User: The target is a response regulatory domain-containing protein from Salibaculum.

Target sequence: MFNVFDGPDAKCIILSSRPFVLDSLRDLLEQNEAELVQVTDYTALDRTLRCDPEVNFVIIDLDSFDSVISQFESLSRMRVAHCDRPTILLSEEFETDEFGTHRKMLGDISLRVPVLHASLEIALLQAPVNNLEWRKHLDAVPSAPDLAQSAQHEAIGYMHA

Starting binder: GVDEFREITRKFFELLIRYLEKKAKRSKGSLREIIKLAIKSLKIMKKKLGKFKREEDLRAIFDRLYQVLLQFADTDDPDYQEAFEFYEENR

Backbone model:
Amino acid sequence: MFNVFDGPDAKCIILSSRPFVLDSLRDLLEQNEAELVQVTDYTALDRTLRCDPEVNFVIIDLDSFDSVISQFESLSRMRVAHCDRPTILLSEEFETDEFGTHRKMLGDISLRVPVLHASLEIALLQAPVNNLEWRKHLDAVPSAPDLAQSAQHEAIGYMHA
Amino acid sequence: GVDEFREITRKFFELLIRYLEKKAKRSKGSLREIIKLAIKSLKIMKKKLGKFKREEDLRAIFDRLYQVLLQFADTDDPDYQEAFEFYEENR
């Protein structure tokens, strides 16, 4: 789905354990008539994505976990296993909103927390476009070890940026 | 104020879309398809400009349009140059 606001209502799943982020994001999504479902770990995320094909956006609150490197390993596995679900990353540590494909191994969009209403709407429109590029990238990549190396490199970049 | 900047942003949408439509016509393959998707998204956001009451939201949109312009830059194109100058005058 490339156009959430012209098609069926968006159904978003968020991985977050932080009530402030959840409440603010729920408020913004309700203004756009989008549904939000919460999970608190990657196992629950994976299970929900396997069981519910109507979830058409994944939102990851990166600040929910202490271990950045191990989180990115789980995230990269999700990106391969559920490659057709546009993924938006959230963090207070991002310097700016990023709508390009610089972090494609981890997500399709990166938004600073607190999330601007306009930034979320841009992200919902752009993430499916970036996700198409991600899927084409997966068709071209020869092995899982290559994907893991790239994901680790992108994760180290976030930690030291 | 806010209403005036919303109309400035609406004008930037018009300039950018005009440029990208011409660029899509002269592009092929995956580049053409990516530009067509960008145009579709821009038209949707342009229709929704009235919902944004805060200047910071309009500013974020205005700056995003500049990022899209740069992503598909053809610096010799007069339509590109017009959109670029419009951003510089109103940033």

Reply: All structures and binding outcomes here come from computational prediction, not from measurement.

User: A38, in the binder's second helix, has no steady contact with the target. What does A38->D do?

Reply: It is predicted to weaken binding greatly, and the binder is no longer placed reliably. With no contact to lose at this position, the contacts don't explain the result. The starting design remains the incumbent, the best design so far.

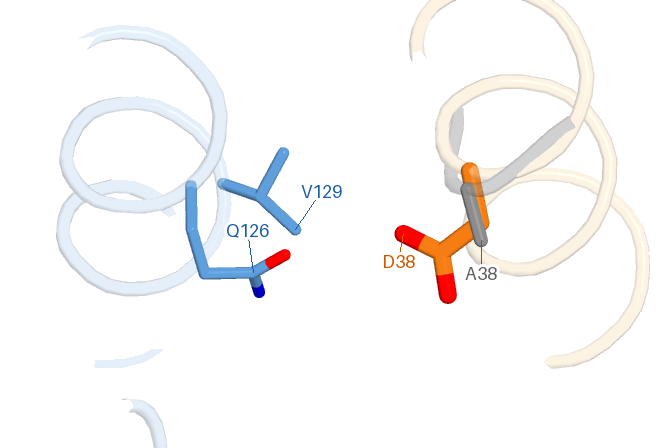
A38->D overlaid on the incumbent's pose near target Q126 and V129, with the old side chain gray, the new one orange and target residues blue. Throughout, dashed lines are the polar contacts of just the one model drawn; only those that persist from model to model count as bonds in the text.

User: Binder D57, in helix 3, rests against target A118 and hydrogen-bonds to the backbone of H117 and A118. What about D57->M?

Reply: Predicted binding is much weaker, with no dependable pose, so D57 stays. A short carboxylate is well suited to accepting hydrogen bonds from backbone NH groups, and methionine probably cannot replace that anchor.

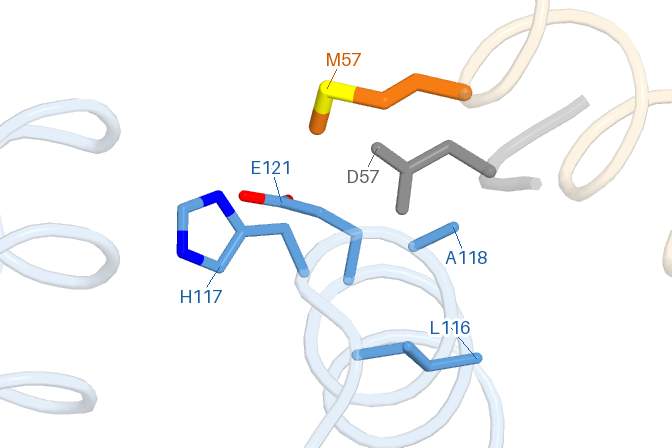
D57->M with target L116, H117, A118 and E121.

User: And K48->T/D57->E? Besides that backbone-binding aspartate, it changes a helix 2 lysine that lies against target F5.

Reply: The predicted effect is strongly negative, and the binder's position becomes uncertain. Threonine may be too short to reach F5, and glutamate may hold its charge too far out for the backbone. Either could be responsible, and neither is kept.

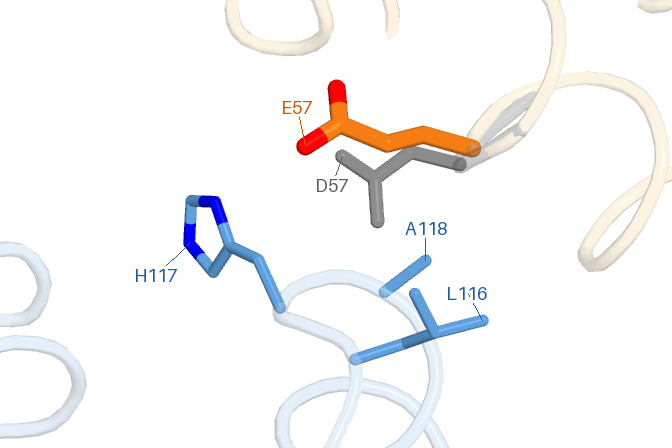
D57->E overlaid on the incumbent's pose, with target L116, H117 and A118.

User: What if only the lysine against target F5 changes, as K48->Q?

Reply: This is expected to reduce affinity sharply, leaving no trustworthy pose. Glutamine is shorter and uncharged, so the position may need length, positive charge or both, plausibly because target E121 is nearby. K48 stays.

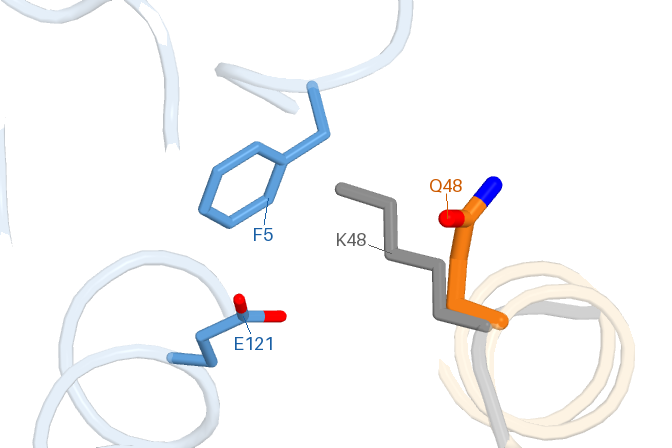
K48->Q overlaid on the incumbent's pose, with target F5 and E121.

User: Binder F52, in the loop between helices 2 and 3, covers target H117, A118 and E121. How does F52->Y/D57->G fare?

Reply: The pair is predicted to be highly deleterious and is dropped. No clear binding mode emerges. Glycine removes the side chain that bonds to the target backbone, which could be enough to explain the loss, so tyrosine can't be judged separately.

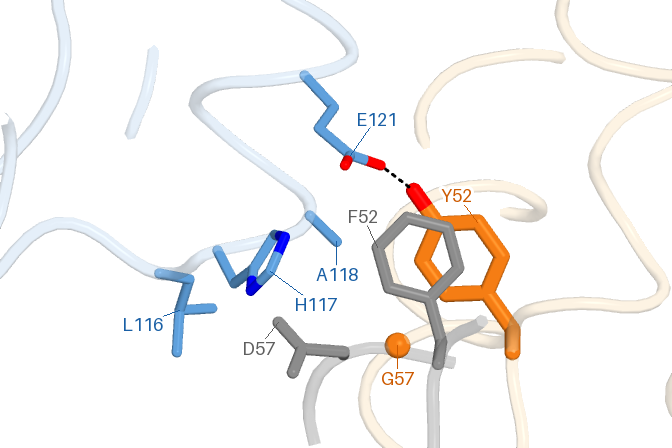
F52->Y/D57->G with target L116, H117, A118 and E121.

User: Next is K48->R/Q71->M. The lysine touches target F5, while Q71, in helix 3, has no lasting contact.

Reply: Predicted binding is stronger, and this variant becomes the incumbent. R48 keeps the F5 contact and adds a hydrogen bond to target N32 and a salt bridge with E121. Arginine's broad, charged tip can serve several partners at once. M71 makes no steady contact here, so arginine is the likelier cause, though it is not tested alone.

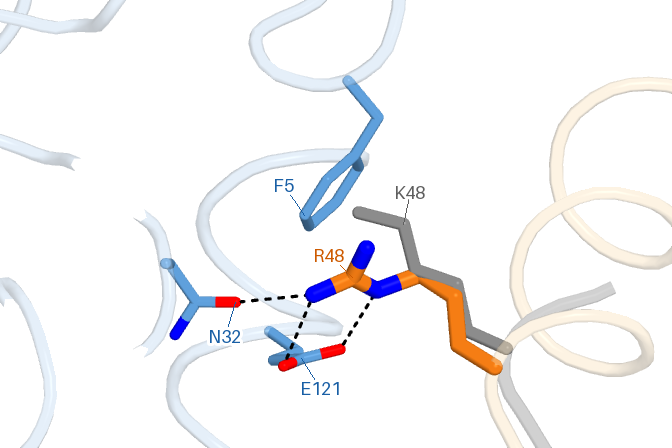
K48->R with target F5, N32 and E121.

User: Binder S41, in helix 2, only grazes target L125, and F52 sits over H117, A118 and E121. What comes of S41->N/F52->V?

Reply: Together they are predicted to weaken binding severely, and the pose is unresolved. Valine may leave much of the ring's patch uncovered, or asparagine may crowd L125. The incumbent stands.

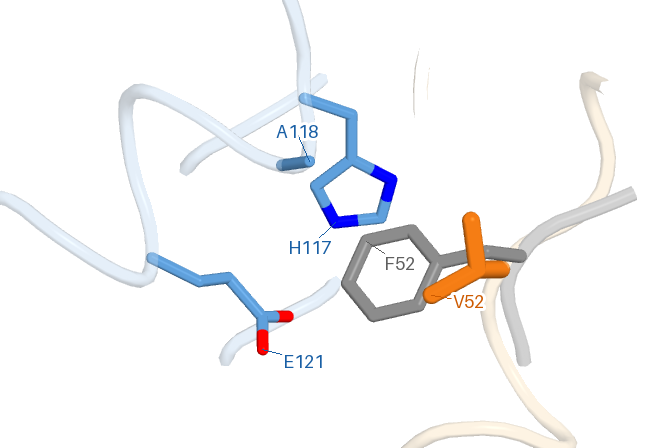
F52->V overlaid on the incumbent's pose, with target H117, A118 and E121.

User: What about K51->M/D57->N? Binder K51, in helix 2, touches target E121 and forms a salt bridge with it, and D57 holds the H117 and A118 backbone.

Reply: The predicted effect is negative and large, with no reliable placement, so both are discarded. Methionine cannot form the salt bridge, and asparagine has aspartate's shape without its charge. Both losses may matter.

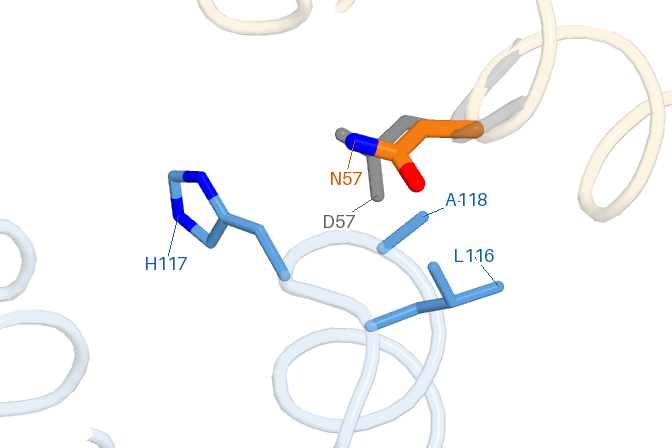
D57->N overlaid on the incumbent's pose, with target L116, H117 and A118.

User: Neither S30 nor A38, both in the binder's helix 2, touches the target steadily. What happens with S30->D/A38->D?

Reply: This is expected to enhance affinity, and both mutations join the incumbent. D30 forms a salt bridge with target K136, while D38 just brushes Q126. The new charge pair plausibly secures this end of the helix. A38->D alone was very unfavorable in the starting design, so its effect seems to depend on context, perhaps on D30 or on the earlier K48->R/Q71->M.

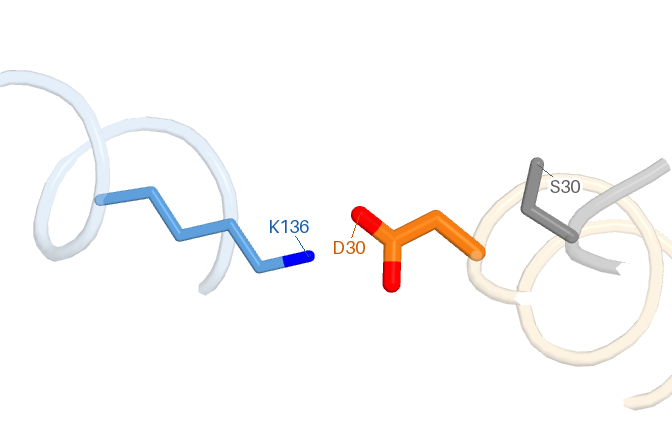
S30->D with target K136.

User: Now M45->Q/E56->K. Binder M45, in helix 2, leans on target L125, and E56, in helix 3, on L116.

Reply: Predicted binding is far weaker, and the binder finds no well-defined position. Glutamine puts a polar group against a leucine, and lysine reverses a charge beside D57. Either might do the damage, and the incumbent is unchanged.

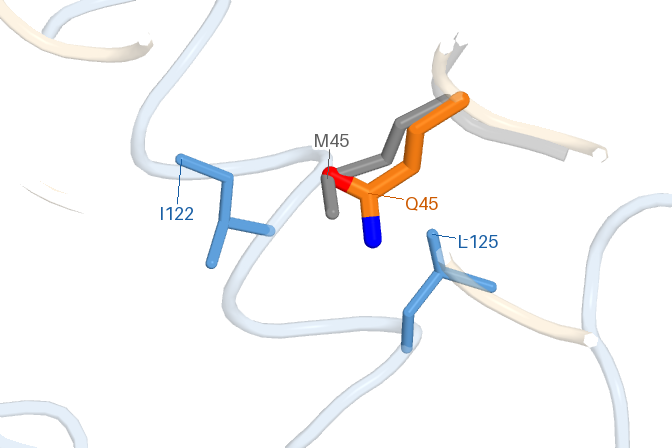
M45->Q overlaid on the incumbent's pose, with target I122 and L125.

User: Binder R64, in helix 3, lies against target F99 and I122 and hydrogen-bonds to Q126. How does R64->N do?

Reply: It is predicted to be deleterious and is not kept. N64 still touches F99 and I122 but loses the bond to Q126, probably because it is too short. Elsewhere, binder D30 gains contact with target K136, and E33 touches L132 and pairs with K136, but these evidently don't compensate.

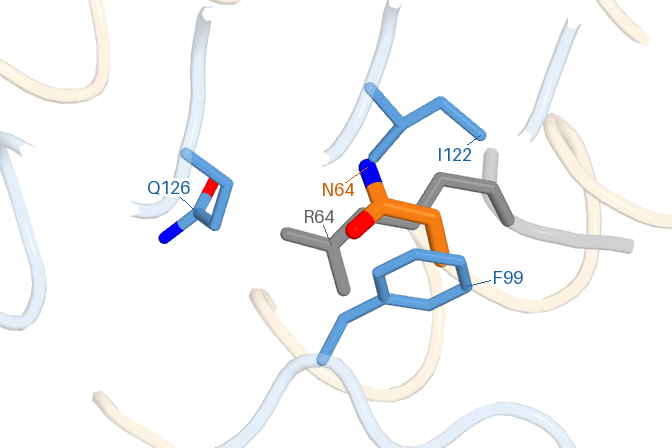
R64->N with target F99, I122 and Q126.

User: And R64->W, at the same spot among target F99, I122 and Q126?

Reply: Tryptophan is predicted to strengthen binding, giving a new incumbent. W64 retains the contacts with F99 and I122 and the hydrogen bond to Q126. Its large ring likely suits those hydrophobic neighbors better while still offering an NH donor. Binder D30, E33 and I34 also settle against target K136, L132 and E133 respectively, while K51 and F52 lose their close packing with E121.

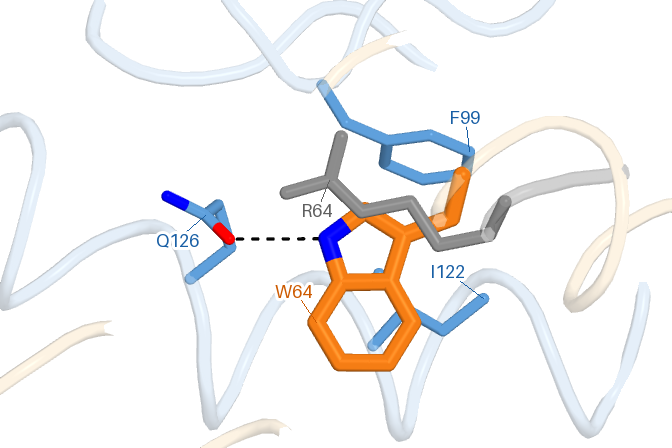
R64->W with target F99, I122 and Q126.

User: In binder helix 2, E33 touches target L132 and forms a salt bridge with K136, while L37 contacts M1 and V129. What does E33->V/L37->I give?

Reply: The pair is predicted to be neutral, so the incumbent stays. I37 keeps both of leucine's partners, whereas V33 loses the salt bridge and hardly reaches L132. That bridge may be dispensable because binder D30 also pairs with K136.

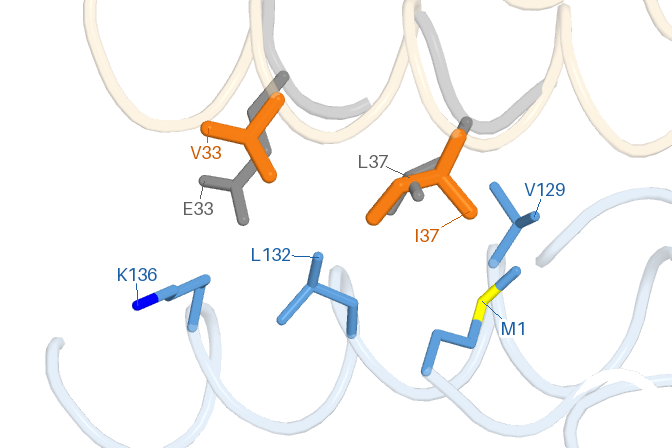
E33->V/L37->I with target M1, V129, L132 and K136.

User: Then K40->F/E56->M? Binder K40, in helix 2, has no steady partner, and E56 rests on target L116.

Reply: Predicted binding is about the same, and neither is adopted. F40 reaches target M1 and N3, and M56 still touches L116. Binder L37, I44 and F52 gain contacts with target L132, N3 and E121 respectively. The target's N-terminus may be too exposed for extra packing there to count for much.

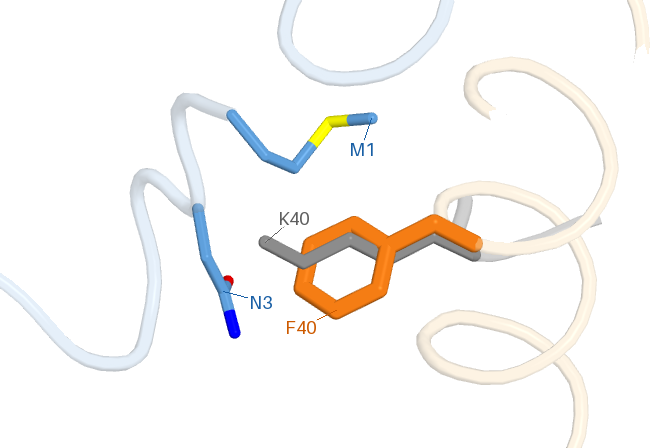
K40->F with target M1 and N3.

User: Binder A60, in helix 3, lightly touches target F99, L116, A118, S119 and I122. What is expected of A60->E?

Reply: Little change in affinity is expected, so A60 remains. E60 forms a salt bridge with target R112, hydrogen-bonds to S119 and rests on L116. Binder L37, F52 and W64 add contacts with target L132, E121 and Q126 respectively. However, E60 also sits near the negatively charged target D97, and that repulsion may cancel the gains.

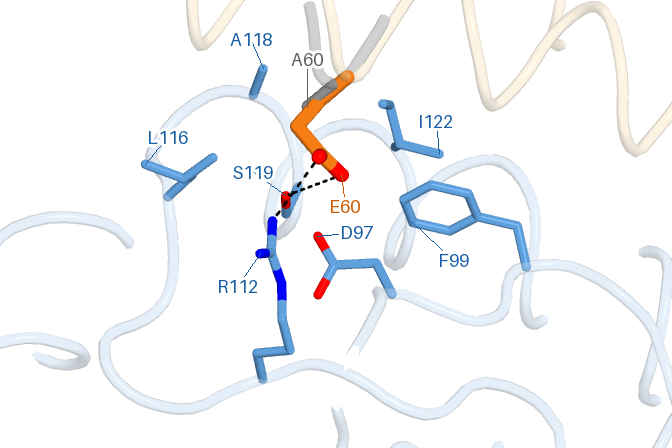
A60->E with target D97, F99, R112, L116, A118, S119 and I122.

User: What about R48->H/Q67->E? Binder R48 engages target F5, N32 and E121. Q67, in helix 3, touches F99 and hydrogen-bonds to the backbone of D97 and F99.

Reply: These are expected to reduce affinity drastically, with no credible pose, and are set aside. Histidine lacks arginine's reach and dependable charge. Glutamate gives up glutamine's hydrogen bond donor and brings a negative charge toward target D97 and E98. Their effects can't be separated.

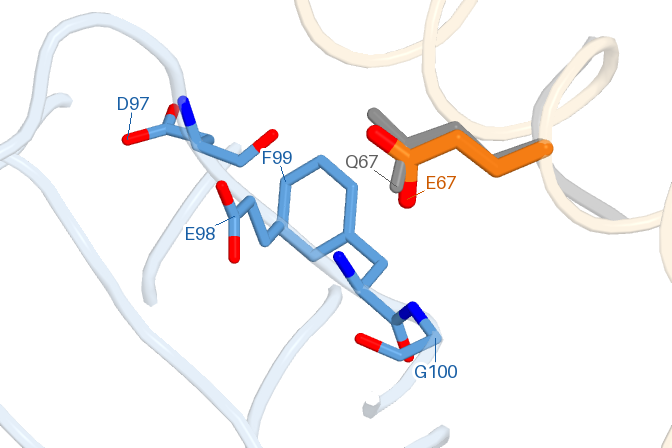
Q67->E overlaid on the incumbent's pose, with target D97, E98, F99 and G100.

User: Binder I61, in helix 3, sits against target A118 and I122. How does I61->W turn out?

Reply: The predicted effect is strongly negative, so I61 stays. W61 touches both residues and hydrogen-bonds to the A118 backbone, but binder D57 loses its own bond to that backbone. The bulky ring seems to disturb the aspartate anchor.

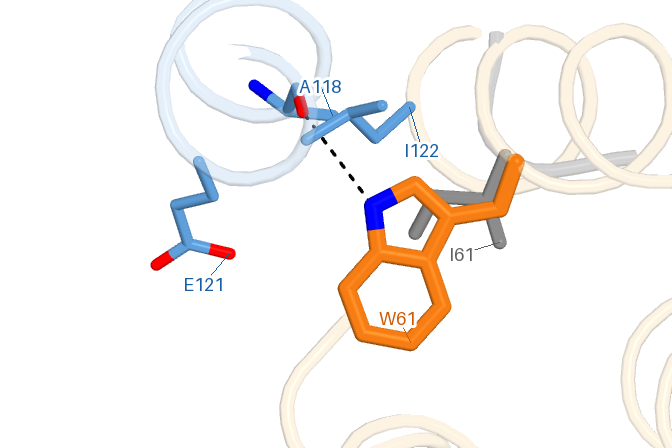
I61->W with target A118, E121 and I122.

User: And S41->N/D57->T? In the incumbent, S41 touches target L125 and hydrogen-bonds to its backbone, while D57 holds the backbone of H117 and A118.

Reply: Predicted binding is weaker, and the binder adopts a different pose. N41 hydrogen-bonds to target N130, while T57 bonds to E121 and touches E121 and I122. Losing the original backbone bonds probably lets the binder shift, though neither mutation can be singled out. The incumbent holds.

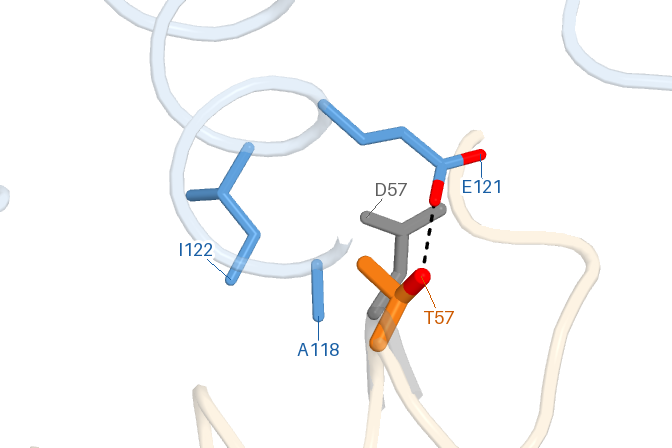
D57->T with target A118, E121 and I122, the old binder overlaid on the new pose.

User: Which design is best overall?

Reply: It is the one carrying S30->D/A38->D/K48->R/R64->W/Q71->M. Its predicted binding is much stronger than the starting design's, and its interface is modelled with confidence. In this structure, binder D38 hydrogen-bonds to target Q126 and touches V129, and M71 reaches G100.

Final binder: GVDEFREITRKFFELLIRYLEKKAKRSKGDLREIIKLDIKSLKIMKKRLGKFKREEDLRAIFDWLYQVLLMFADTDDPDYQEAFEFYEENR

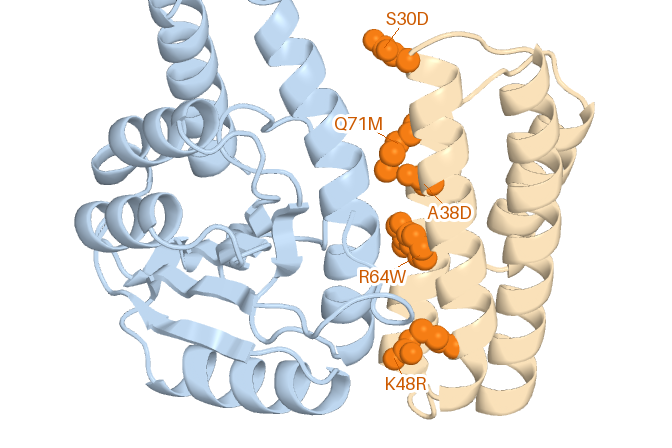
The final complex, with the target pale blue, the binder pale orange and side chains that differ from the start shown as orange spheres.

User: So what does this target want from a binder?

Reply: The predictions favor aspartate at binder position 57, bonded to the backbone of target H117 and A118. Every variant replacing it fares worse, though only methionine is tried alone. They favor a long, positive side chain at 48, with arginine spanning target F5, N32 and E121, and lysine at 51 also pairing with E121. At 64, a large ring with a hydrogen bond donor suits target F99, I122 and Q126.

Around these, the best design has hydrophobic I44, M45, F52 and I61 against the target surface formed by F5, A118, I122 and L125. Binder S41 and Q67 bond to the target backbone, and D30 pairs with target K136. Support for these residues comes mostly from contacts and paired mutations, so it is less certain.

The predictions argue against shorter, uncharged residues at 48, a small polar one at 64 and tryptophan's bulk at 61. Negative charge near target D97 also appears unhelpful, and extra packing on the target's N-terminus shows no clear benefit.